A tryptophan, set among nonpolar side chains and acidic residues, marks this site on a type I restriction modification DNA specificity domain-containing protein from an unclassified Nitrospira. The binder is a nanobody. Every structure and binding outcome here is computed, and none comes from experiment.

Target: MSDSNLLVEPLPTGWENFWFHDVCDRVKDSYQPVNRGSTPYIGLEHLVQGFPAFVGRGAESEIRSSKTAFKVGDILFGKLRPYLREGAQADFDGISSTDILVFRAAQRCESNFLKYLIHSDEFIDHAKSTTSGVQHPRTFWPSLRKFQLSLPPRPEQKKIAHVLSTVQRAI

Starting nanobody: QVQLQESGGGLVQPGGSLRLSCAASGSTSNLYGMGWYRQAPGKQRELVAAINSLGDADYADSVKGRFTISRDNAKNTVYLQMNSLKPEDTAVYYCTAFLLFTAKRYWGQGTQVTVSS

Numbering is sequential along each chain, not by antibody convention. Each candidate carries one nanobody substitution and is compared with the reference, the best design so far.

## Candidate 1: F101L

Is F101L predicted to bind more poorly than the starting design?

Result: Yes, far more poorly. In CDR3, F101 rests against the target's helical F113, Y116, L117 and S120. Leucine yields no reliable pose, suggesting that nonpolar character alone is insufficient.

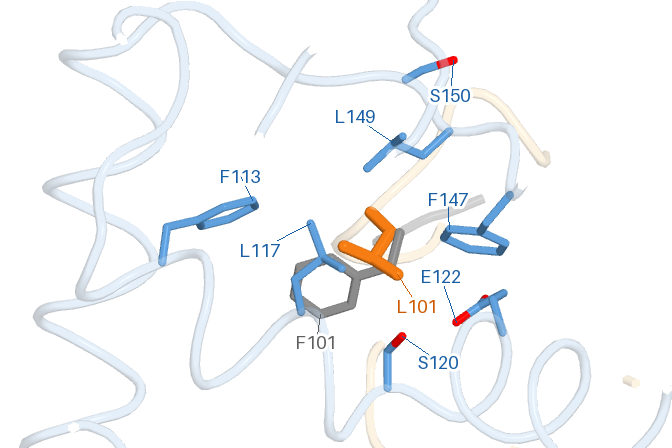
F101L near target F113, L117 and S120, with the old side chain gray, the new one orange and target residues blue. Here and below, any dashes link polar atoms that lie close in one sampled model; a bond that most other predictions lack is treated as absent in the text.

## Candidate 2: F101Q

Is F101Q a predicted gain, a loss or neutral for binding?

Result: A large loss. Again the complex cannot be modelled confidently. A polar amide probably suits this largely hydrophobic patch poorly.

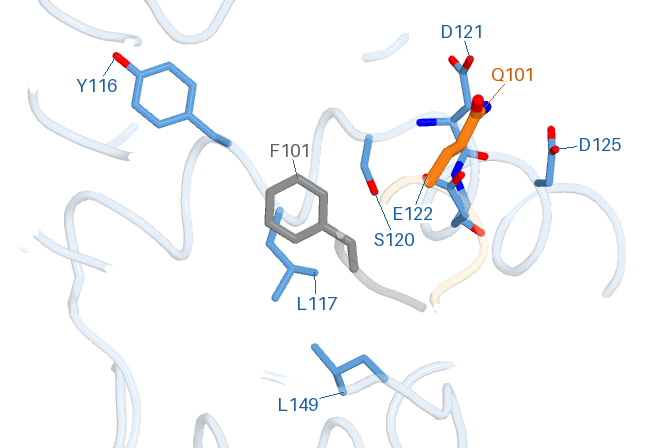
F101Q laid onto the earlier design's pose, near target Y116, L117 and S120.

## Candidate 3: N30T

Is N30T expected to increase affinity?

Result: No, a decrease is expected. N30 in CDR1 hydrogen-bonds to target E122, and with threonine the pose becomes uncertain. The shorter side chain may not reach that carboxylate.

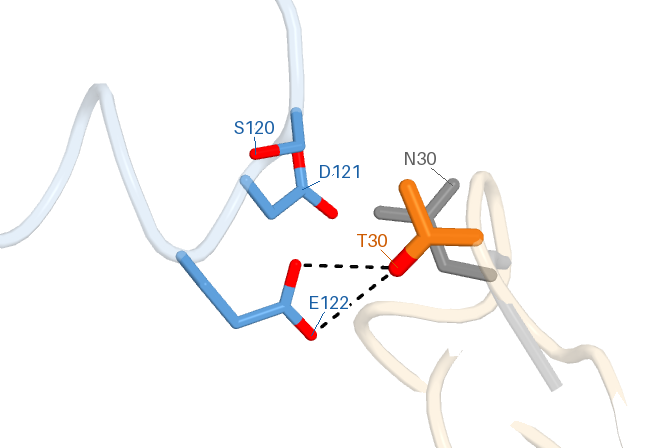
N30T beside target S120, D121 and E122.

## Candidate 4: S53M

Should S53M help binding, hinder it or do neither?

Result: It should help greatly. S53 in CDR2 has no lasting contact, whereas methionine reaches the target's helical I160, V163 and L164. Covering this nonpolar surface plausibly drives the gain.

The pose shifts too. Binder S27 gains a hydrogen bond to target D121, and binder L54 meets target E156 and I160. Binder Y37 leaves target P10, and binder T102 loses its backbone bond to target S150. S53M becomes the reference.

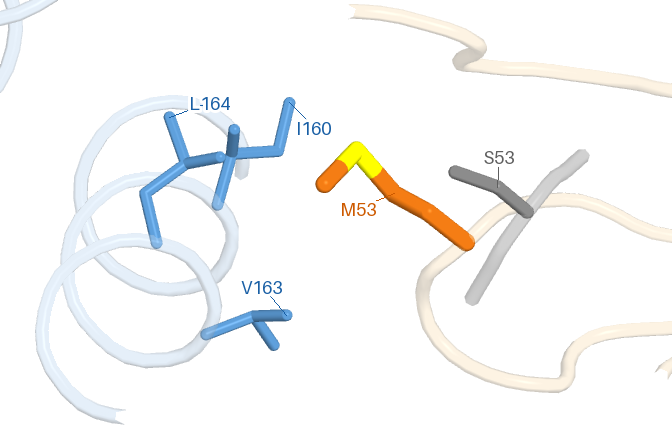
S53M with target I160, V163 and L164.

## Candidate 5: A103Y

Does A103Y make the modelled nanobody stick better?

Result: No, predicted binding worsens. A103 in CDR3 only grazes target L11 and S150. Tyrosine lies against target P10, L11 and P12 and hydrogen-bonds to the P10 backbone. However, the pose moves, and binder Y32 and F98 lose packing on target E156 and W15, respectively. The added bulk seems to cost more than it brings.

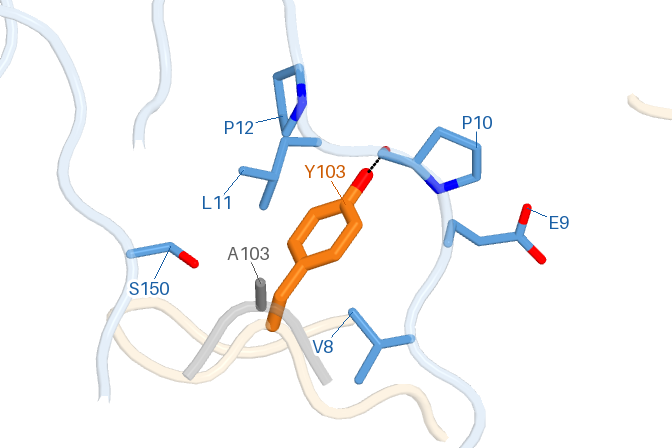
A103Y beside target P10, L11 and P12.

## Candidate 6: Y32W

Is Y32W predicted to be a poorer binder than the reference?

Result: Yes, much poorer. Y32 in CDR1 nestles against target W15, E156 and I160 and hydrogen-bonds to E156. Tryptophan keeps the packing but loses the bond, while binder M53 slips off target I160 and binder F98 off target W15. The larger ring probably disturbs a close fit.

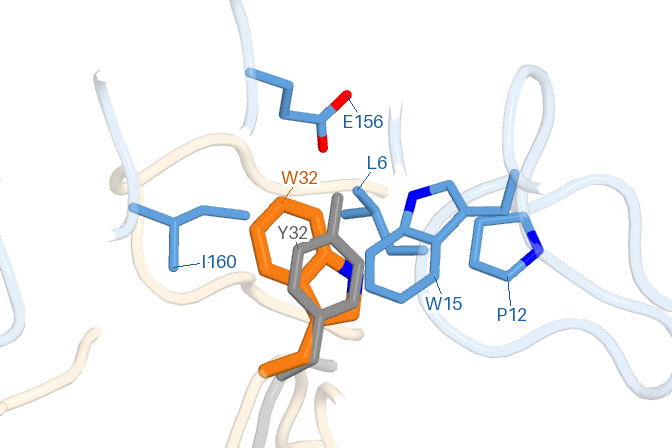
Y32W among target W15, E156 and I160.

## Candidate 7: Y32R

Does Y32R count as a predicted gain, a loss or neutral?

Result: A large loss. Arginine could in principle pair with target E156, but no dependable pose emerges. Charge apparently cannot replace a ring against target W15 and I160.

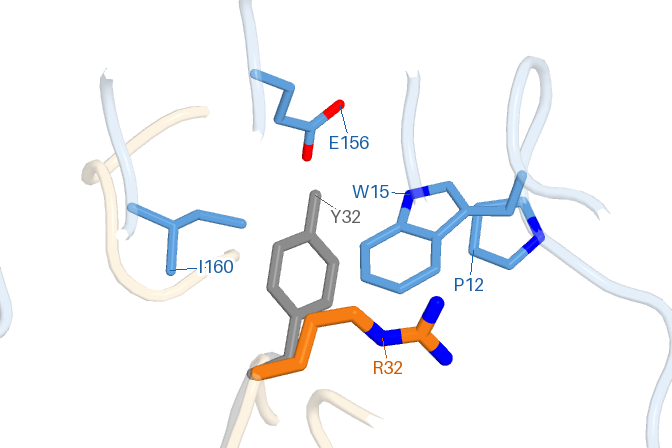
Y32R near target W15, E156 and I160.

## Candidate 8: L99H

Is higher affinity expected from L99H?

Result: No, lower affinity is expected. L99 in CDR3 hardly meets target E122, while histidine hydrogen-bonds to it. Binder M53, though, loses target V163. The new bond may not repay that lost packing.

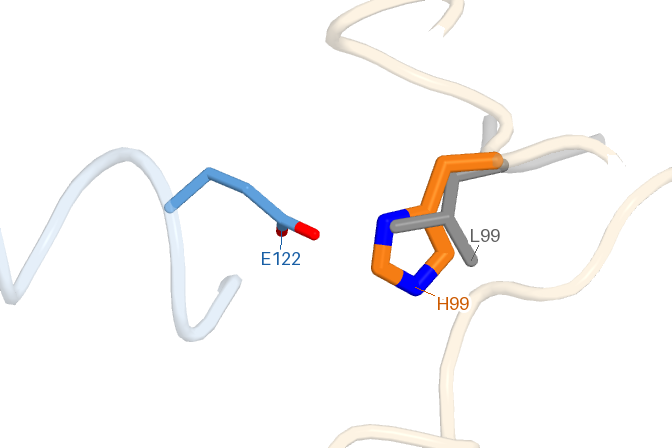
L99H beside target E122.

## Candidate 9: T102N

What is the computed verdict on T102N: help, hindrance or neither?

Result: A hindrance. T102 in CDR3 touches target E122 and F147, but asparagine keeps only E122. The pose shifts, adding contacts from binder Y32, F98 and W107 to target P12, L11 and E9, respectively. Threonine's methyl group may suit the aromatic neighbor better than an amide does.

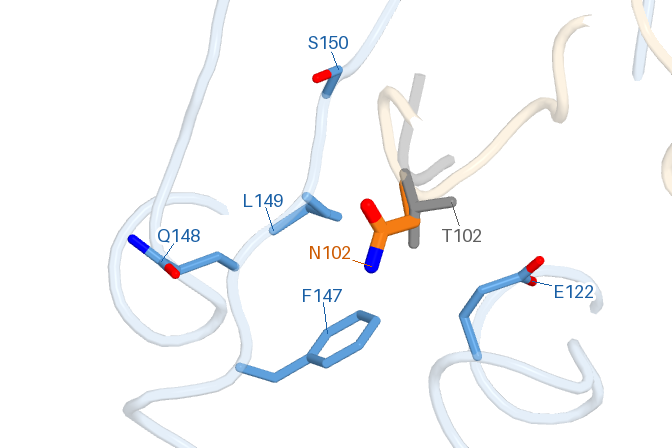
T102N near target E122 and F147.

## Candidate 10: G33A

Does G33A improve the nanobody's predicted grip?

Result: Yes, it does. G33 in CDR1 makes no stable contact, whereas alanine's methyl meets target L7. Binder D58 also settles against target S4 and L6 and hydrogen-bonds to the target's N5 backbone. The small addition may help anchor this N-terminal stretch. The reference is now G33A/S53M.

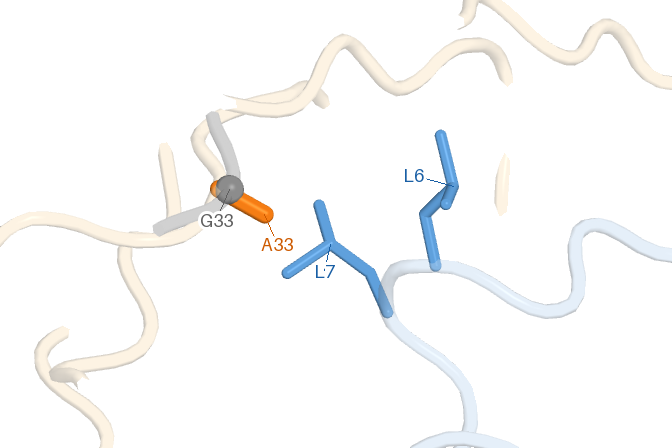
G33A beside target L6 and L7.

## Candidate 11: F101M

Is F101M a poorer binder than the reference in the prediction?

Result: Yes, by a wide margin. Methionine retains target F113 and L117 and the reference's backbone hydrogen bond with target S150, but gives up Y116 and S120. Binder R45 loses its salt bridge to target E9, and binder D58 releases target S4 and N5. A flexible chain seems unable to match the ring's coverage.

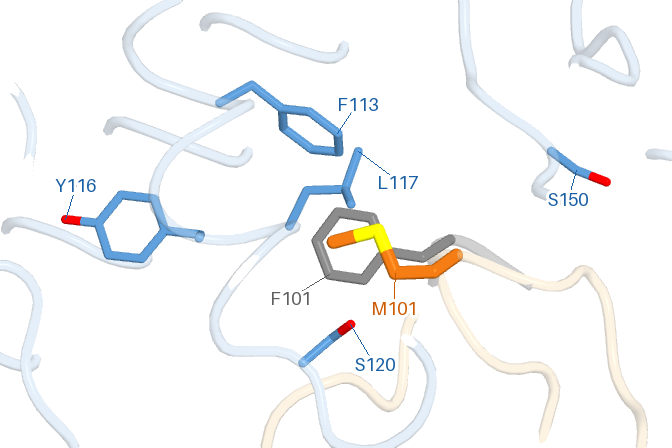
F101M with target F113, Y116, L117 and S120.

## Candidate 12: R105Q

Gain, loss or neutral: which is predicted for R105Q?

Result: A loss. R105 in CDR3 hydrogen-bonds to the backbone of target L7 and V8 and lies along L7 and E9. Glutamine merely brushes L7. Binder S27 gains packing on target D121, but binder A33 and Y37 lose target L7, and the R45 salt bridge disappears. Arginine's reach and multiple donors probably hold this loop in place.

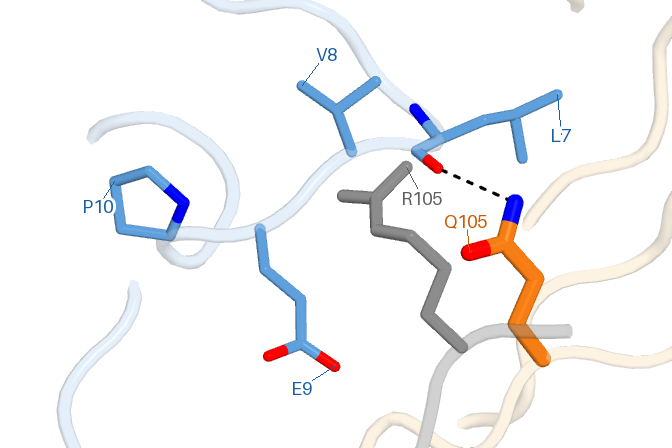
R105Q beside target L7, V8 and E9.

## Candidate 13: F101V

Is F101V expected to raise affinity?

Result: No, a drop is expected. Valine keeps target S120 and the S150 backbone bond and touches F147, but abandons F113, Y116 and L117, probably because it is too short. Binder R105 replaces R45 in the salt bridge to target E9. The contacts do not explain why valine costs less than leucine or methionine.

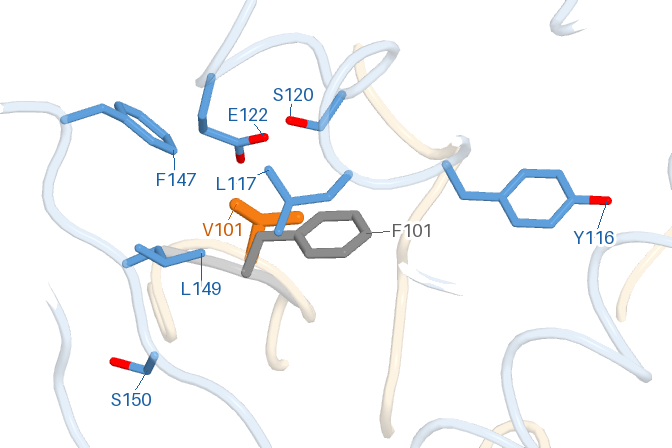
F101V near target L117, S120 and F147.

## Candidate 14: F101H

Is F101H likely to help binding, hinder it or do neither?

Result: It is predicted to hinder greatly. The pose shifts, and histidine only skims target W15, L117, S120 and E122. The S150 backbone bond goes, as do contacts from binder A33, R45 and L54. A smaller, polar ring appears to be no substitute for phenylalanine.

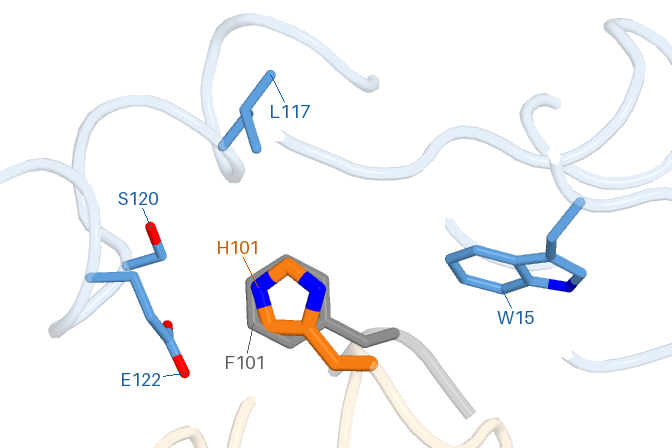
F101H near target W15, L117, S120 and E122, with the old binder laid onto the new pose.

## Candidate 15: Y32H

Would Y32H make the nanobody hold on better in the model?

Result: No, modelled binding weakens. Histidine preserves contact with target W15 and I160 and the hydrogen bond to E156, but no longer packs against E156. Binder T96 picks up target L7. Keeping both a ring and the bond may explain why it suffers less than tryptophan or arginine.

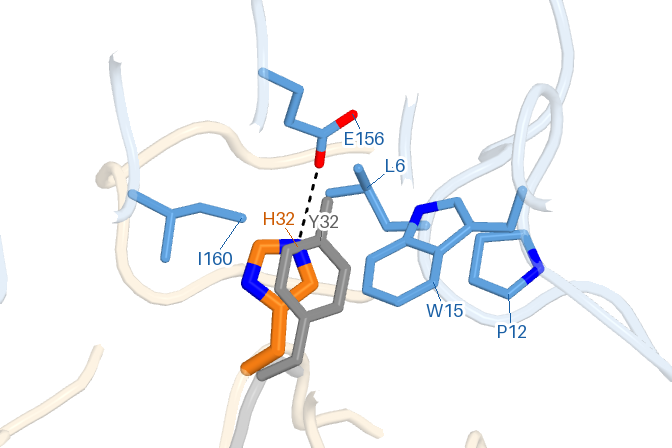
Y32H among target W15, E156 and I160.

## Candidate 16: F98L

Is F98L predicted to bind more poorly than the reference?

Result: No, it is predicted to bind better. F98 in CDR3 contacts target L11, P12 and W15, and leucine keeps the latter two. Binder A103 now reaches target W15, and binder W107 meets target E9. The smaller side chain may let its neighbors settle closer. F98L is carried forward.

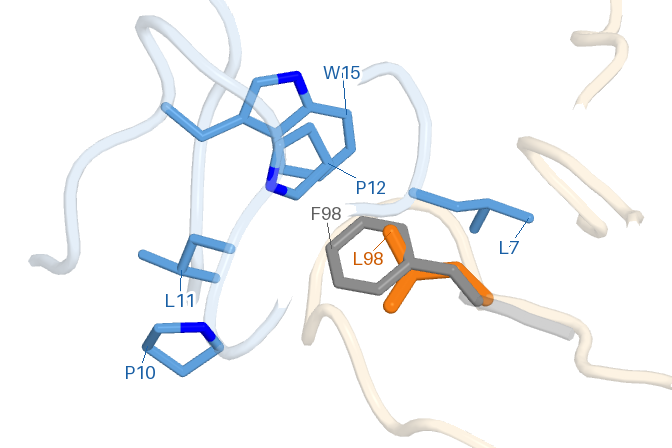
F98L with target L11, P12 and W15.

## What the target wants

The best design overall is G33A/S53M/F98L, with a confidently modelled interface and far better predicted binding than the start.

Final nanobody: QVQLQESGGGLVQPGGSLRLSCAASGSTSNLYAMGWYRQAPGKQRELVAAINMLGDADYADSVKGRFTISRDNAKNTVYLQMNSLKPEDTAVYYCTALLLFTAKRYWGQGTQVTVSS

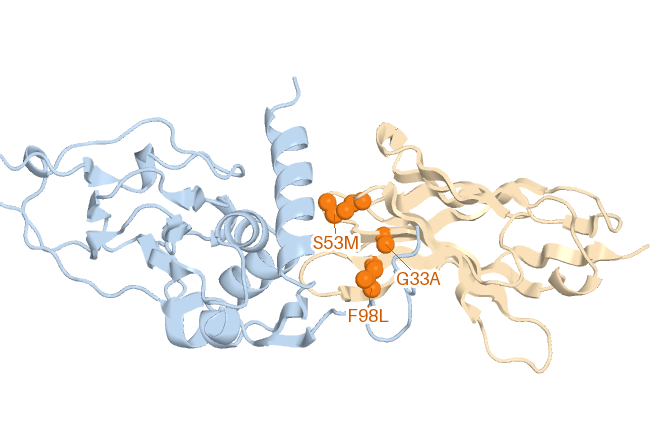
The whole final complex, with the target pale blue, the binder pale orange and the substituted side chains as orange spheres.

The predictions favor three nonpolar anchors on the binder: phenylalanine at 101 against target F113, Y116 and L117; tyrosine at 32 against target W15 and I160, with a hydrogen bond to E156; and methionine at 53 across target I160, V163 and L164. Around them, they favor leucine at 98 beside target W15, alanine at 33 against target L7, and arginine at 105 to bond with the target's N-terminal backbone.

They disfavor every replacement tried for binder F101 and Y32, along with threonine at 30, histidine at 99, asparagine at 102, tyrosine at 103 and glutamine at 105. An added hydrogen bond is not enough to raise predicted affinity here when existing packing is lost along with it.